# Minibinder design against a TusA family sulfurtransferase

The binder covers a patch where a helix of the target lies beside a β-strand, offering both nonpolar side chains and exposed backbone. The target is a TusA family sulfurtransferase from Actinomycetes, possibly one domain of the full protein, and the binder has 89 residues.

Target sequence: MRTVLETTGQVCPFPVLEAEEAMAELDPGDELVINFDCTQGTQSLPAWASDNGYEVTEFLKTGDAAWSITVRR

Starting binder: PPIRRAMFIIQDEDEPEGLIFTGTYVEEPISDKEVYVEFESDDKDIKVEFDAYIDENGYYHVYNATVYENGEEIEDPEDYDFIFVPKKN

Predicted starting complex, target first:
């Protein structure tokens, strides 16, 4: 199951905080797609996934300062 | 002694899913905030040698990267963005 979390327009660290809340509602094997435009998120989101043992399955640059990261629980 | 593990990500605007590799690395200091890193993916398909600046939050900012795909150096590494995420213990 894939759930999309829209965090564009949010400043760091809020995309990570929203990702934590959304991930807590998912089941093992589910994927969370996080759309963000906070540049520090390119570092903080994959680090957050690694710290929690989640797998990063996709990580795309979607625009000039916009990204999408997919994390599996 | 524990093996240092990491995730290495290669981003290109034309590559829709990006390329995500897990593997091992060694790190050597250049200065107080800069390190030289050699990363090798678990399947051995990708090897990366790079310098990185470590910011005040502990995040690595990759520069001067050389990427080998199946033993052959890729052309124009500056066309890509690189993200290095060492695994904490």

All structures and changes in binding here come from a computational model, and none is measured. Each candidate is built on the best design so far, called the reference, and compared with it. Mutations always refer to the binder.

1. The V85L variant is predicted to associate with the target far less readily than the reference. Binder V85, on strand 7, rests against P46 and A47 of the target helix, but with leucine the model finds no reliable pose. Leucine branches farther from the backbone than valine, which may suit both the strand and this surface poorly.

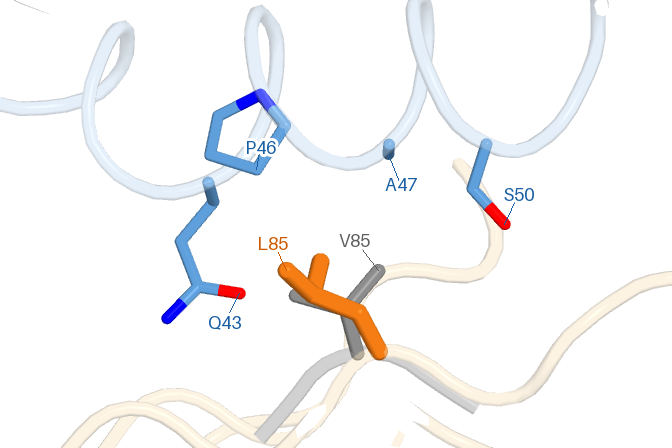
V85L beside target Q43, P46, A47 and S50, with the old side chain gray, the new one orange and target residues blue. Dashes in these pictures mark polar contacts in a single prediction; the text follows the consensus of the predictions, so the two can differ.

2. With Q11L+E17R+I20V+K88P, predicted affinity holds about level, and the reference stays. Binder R17 gains a salt bridge to target E58, and new links form elsewhere to target F59 and K61. However, L11 cannot keep glutamine's hydrogen bond to the target F59 backbone, V20 loses target T57 and E58, and P88 gives up the salt bridge to target D51. Gains and losses may cancel.

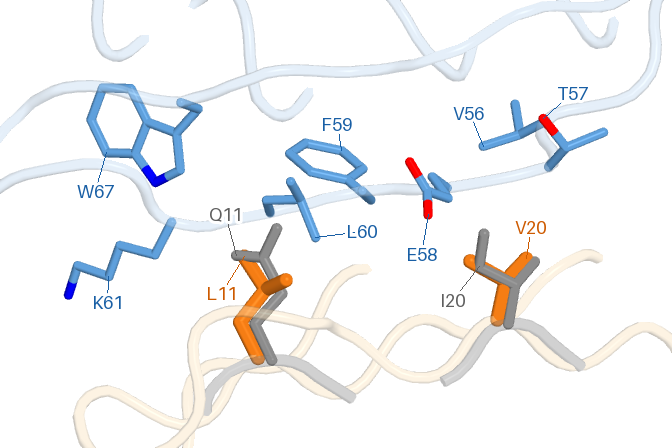
I20V and Q11L along the target stretch from V56 to K61.

3. V85I brings a computed gain in complex formation and becomes the reference. Isoleucine still meets target P46 and A47, adding a carbon while keeping the β-branching that leucine lacks, so it plausibly fills the space better. Elsewhere, binder P16 and G18 gain backbone hydrogen bonds to target K61 and F59, and binder E17 settles against target L60. Binder D81 loses its salt bridge to target K61.

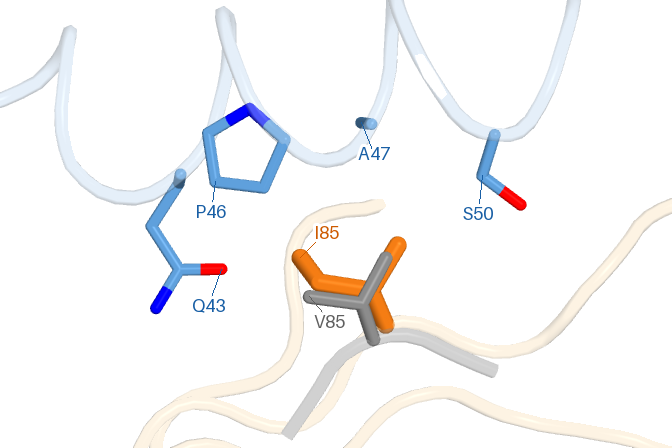
V85I facing target Q43, P46, A47 and S50.

4. Relative to the reference, P16Q+Y59T+I83V+K88Y makes a far poorer predicted binder. Binder Y59 on strand 5 spans target Q40, Q43 and S44, whereas threonine reaches only Q43. Binder V83 loses target F59, and Y88 trades the salt bridge with target D51 for contact with S50. Binder Q16 keeps its backbone bond. Thinner coverage probably hurts, though no single mutation can be blamed.

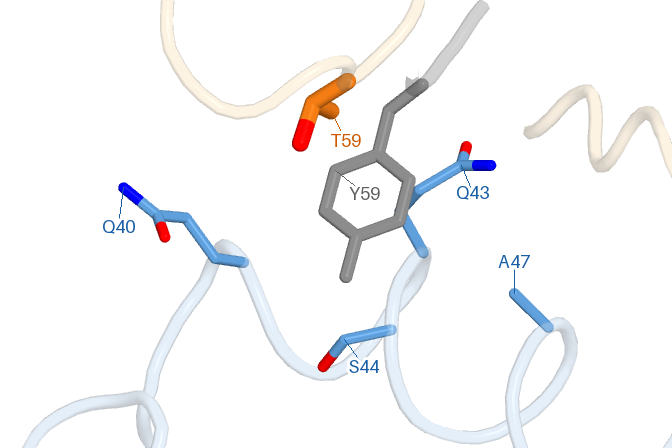
Y59T near target Q40, Q43, S44 and A47.

5. For I20V+Y60E+I83L+P86G, the computed verdict is strongly detrimental. No dependable complex emerges. In the reference, binder I20 and I83 both touch target F59, and the backbone of binder Y60 bonds to target Q43. Reshaping these positions while placing a flexible glycine in strand 7 could disturb either interface or fold.

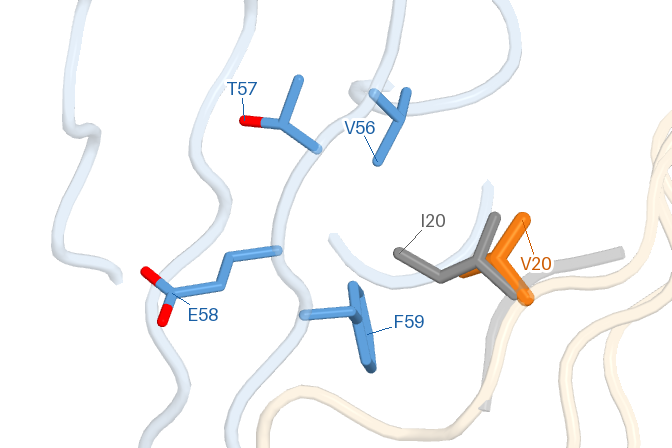
I20V, laid onto the earlier design's pose, beside target V56 to F59.

6. The P16M+E17D+Y59G+F84M variant is expected to bind far less readily than the reference. The model cannot place it with confidence. Glycine removes the binder's Y59 ring from the target helix, and D17 keeps a negative charge where E17 sits close to target E58. The ring is a plausible cause, but it does not change alone.

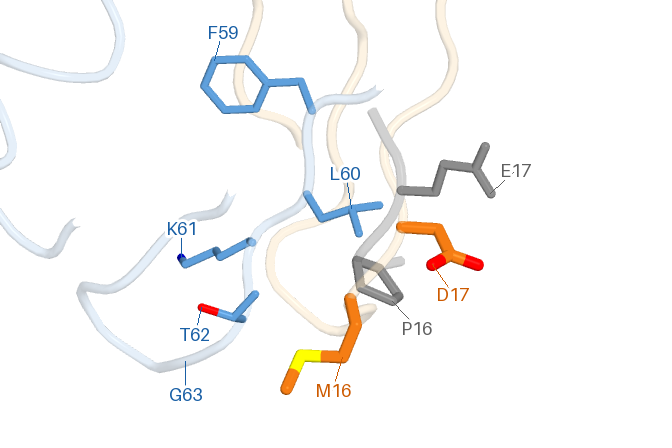
P16M and E17D near target F59 to G63.

7. As a result of I83V, predicted affinity decreases. Binder I83 on strand 7 reaches target F59, while valine only grazes target T42, Q43 and P46. This isolated change suggests that the extra carbon is needed to reach the aromatic ring.

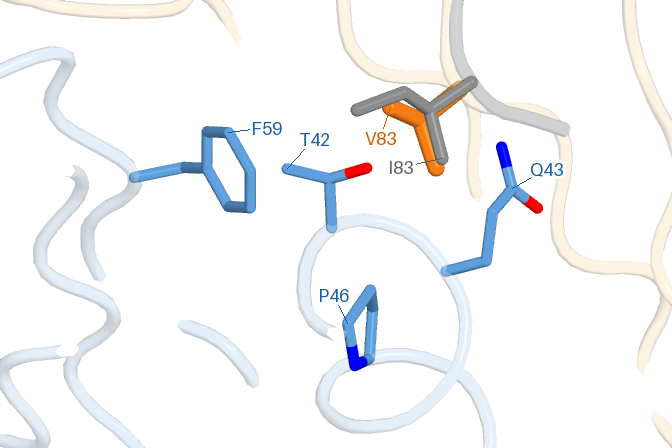
I83V among target T42, Q43, P46 and F59.

8. The modelled consequence of I20L+K87P is a large loss in complex formation. Binder I20 on strand 2 lies across target V56, E58 and F59, and binder K87 only brushes target S50. The variant has no convincing pose. Losing β-branching at position 20 or constraining the backbone with proline could be responsible.

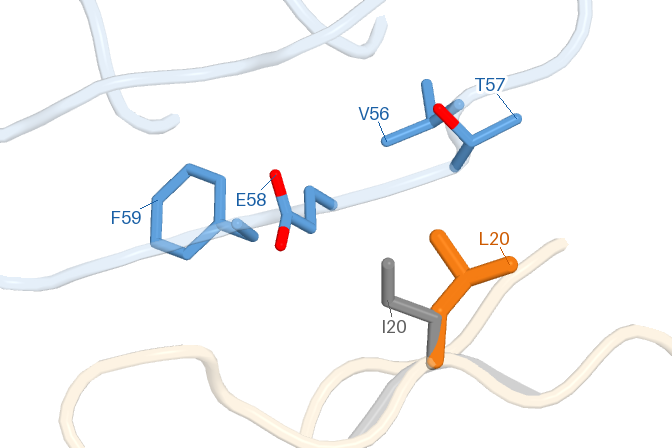
I20L, superposed on the earlier design's pose, with target V56 to F59.

9. Compared with the reference, E17R+T22Y gives a better predicted binder, and both mutations carry forward. In the binder loop, R17 replaces a like-charge pairing with a salt bridge to target E58 while staying against L60. On strand 2, T22 has no lasting target contact, but the longer tyrosine hydrogen-bonds to the backbone of target V56. Both changes make chemical sense, and their shares cannot be separated.

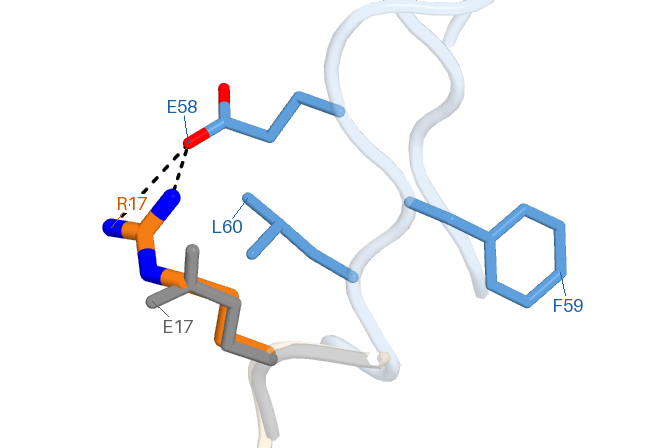
E17R next to target E58, F59 and L60.

10. The model judges F8M+E69D+K87I+K88P beneficial, and this candidate becomes the reference. Binder positions 8 and 69 have no consistent target contact before or after, and position 87 still just skims target S50. Binder P88 stays against target D51 without lysine's salt bridge. The contacts do not explain the gain, though that bridge appears dispensable.

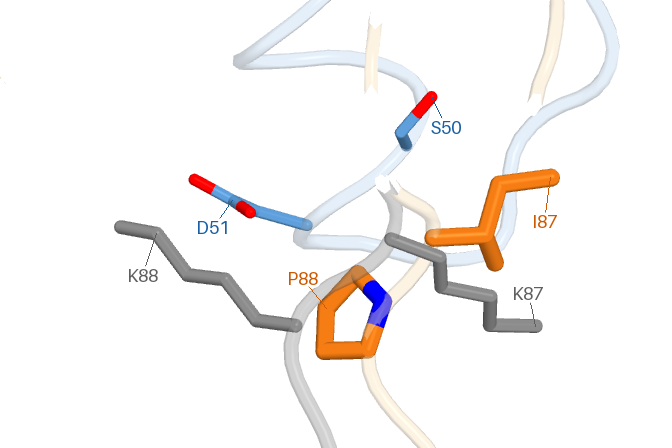
K88P and K87I beside target S50 and D51.

11. The F84Q variant is predicted to associate less readily than the reference. Binder F84 makes only glancing contact with target Q43, and glutamine makes no lasting contact. Binder Y22 also loses its contact with target E55, while binder I9 gains one with target P46. The phenylalanine may help indirectly, by supporting the strand that presents binder I83 and I85.

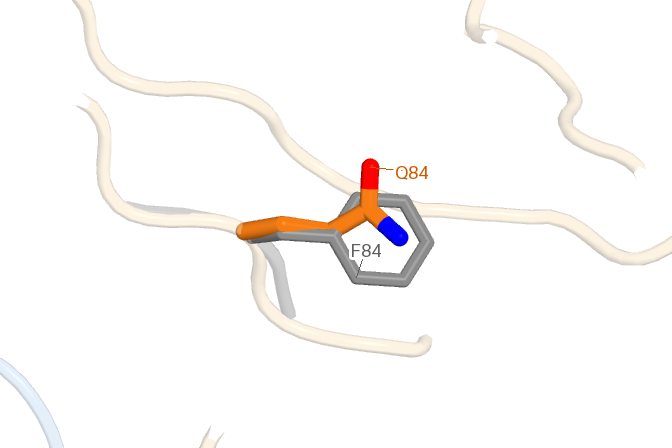
F84Q, with no target residue close enough to be drawn.

12. With G18A+I20V, expected affinity is roughly unchanged, so the reference stands. Binder A18 keeps the backbone hydrogen bond to target F59 and adds side-chain contact with it. Binder V20 retains target V56 but loses T57 and E58, as in candidate 2. These changes may offset each other, or both may be minor.

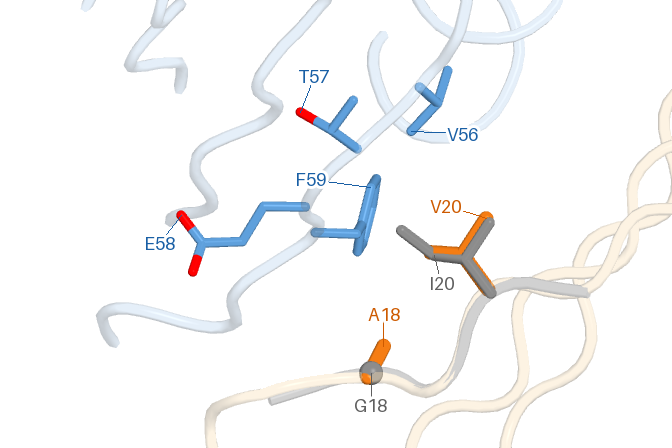
I20V and G18A along target V56 to F59.

13. Y60R makes little computed difference to complex formation and is not kept. The backbone hydrogen bond from binder position 60 to target Q43 fades to a marginal contact, while binder H61 moves against Q43. The neighbor may compensate, and the tyrosine ring seems inessential.

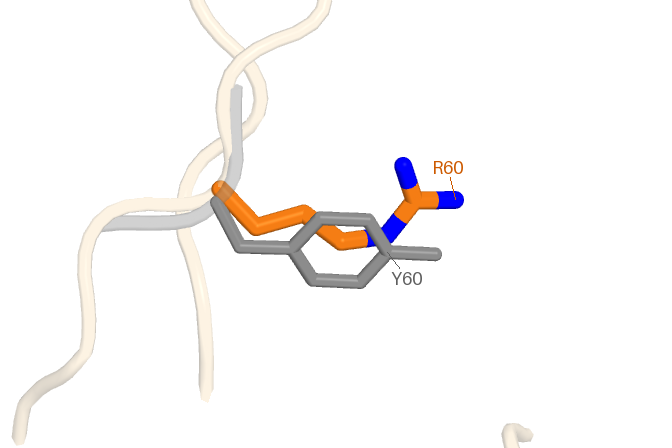
Y60R, with no target residue within drawing range.

14. P16S leaves the design a roughly equivalent predicted binder, and the reference is unchanged. Serine keeps the backbone hydrogen bond to target K61. A bond made by the main chain can survive a change of side chain, which probably explains the tolerance.

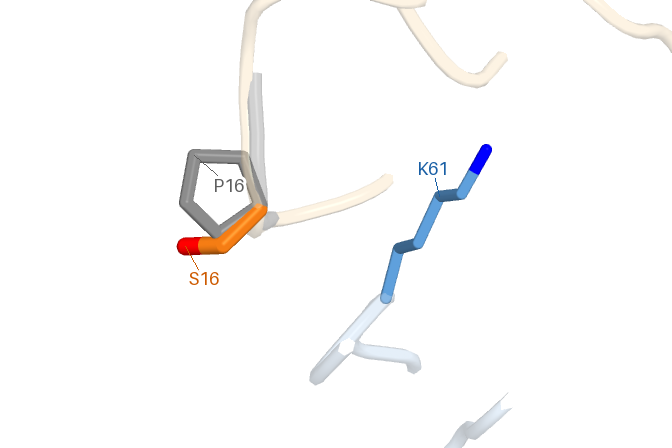
P16S next to target K61.

15. E13L+P16A+Y22F+I83A comes out strongly detrimental in the model. No trustworthy pose remains. Binder F22 lacks the hydroxyl that could bond to the target V56 backbone, and A83 is probably too short for target T42 and F59. Candidate 7 makes position 83 a suspect, but the other mutations may contribute.

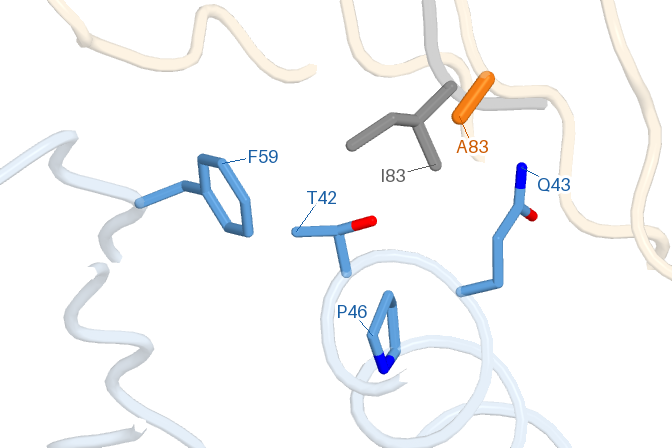
I83A, placed on the earlier design's pose, with target T42, Q43, P46 and F59.

16. The I20E+N57D variant is computed to associate far less readily than the reference. Binder E20 gains a hydrogen bond to the target F59 backbone, and binder D57 gains one to target Q40. Yet position 20 loses target V56 and T57 and puts a negative charge against target E58. The new bonds apparently cannot pay for lost nonpolar contact and likely repulsion.

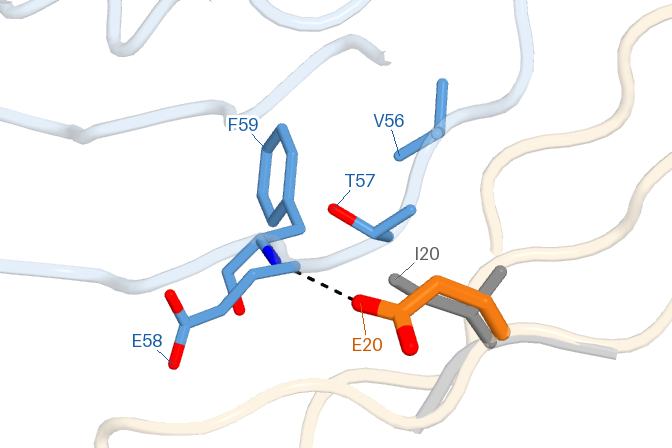
I20E facing target V56 to F59.

17. As a result of I20Y+I83R, predicted affinity falls sharply. The isoleucines they replace cover target V56 to E58, T42 and F59, and without them the model settles on no reliable complex. A bulky ring and a long charged chain probably fit these sites poorly, though their effects are not separated.

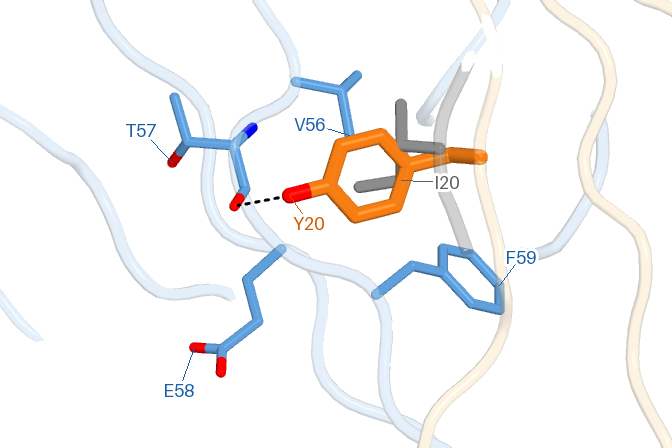
I20Y beside target V56 to F59.

The best design is candidate 10, which carries F8M+E17R+T22Y+E69D+V85I+K87I+K88P. It is predicted to bind far better than the start, with a confidently modelled interface.

Final binder: PPIRRAMMIIQDEDEPRGLIFYGTYVEEPISDKEVYVEFESDDKDIKVEFDAYIDENGYYHVYNATVYDNGEEIEDPEDYDFIFIPIPN

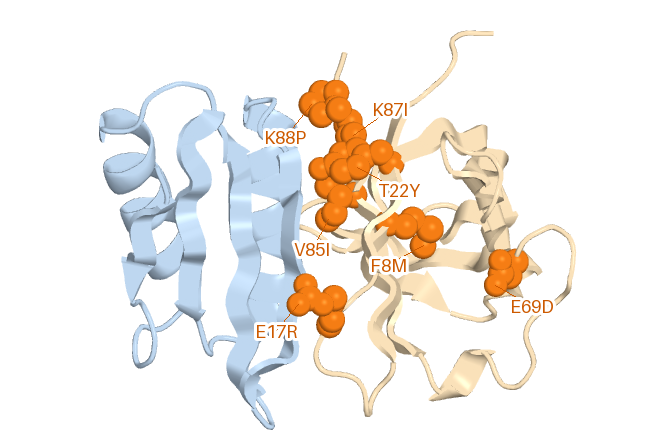
The final complex, with the target pale blue, the binder pale orange and side chains that differ from the start as orange spheres.

The predictions favor compact nonpolar side chains over target P46, A47, V56 and F59. The clearest preferences are for isoleucine at binder 85, where valine does less well and leucine much worse, and at binder 83, where valine falls short. Binder 20 suits isoleucine and appears to tolerate valine. Binder M7 and I9 complete this patch, though neither is varied.

Along the target strand, the favored design has backbone hydrogen bonds from binder 16 and 18 to target K61 and F59. It also has arginine at binder 17 opposite target E58 and tyrosine at binder 22 reaching the target V56 backbone, a pair that helps when introduced together. On the helix side it keeps binder Y59 across target Q40, Q43 and S44, with binder F84 as likely indirect support. Binder 16 accepts serine, binder 60 accepts arginine, and a salt bridge to target D51 seems unnecessary.

The predictions argue against leucine at binder 85, shortening binder 83 and glutamine at binder 84. On the weaker evidence of combined mutations, they also discourage shrinking binder Y59 and placing leucine, tyrosine or an acidic residue at binder 20.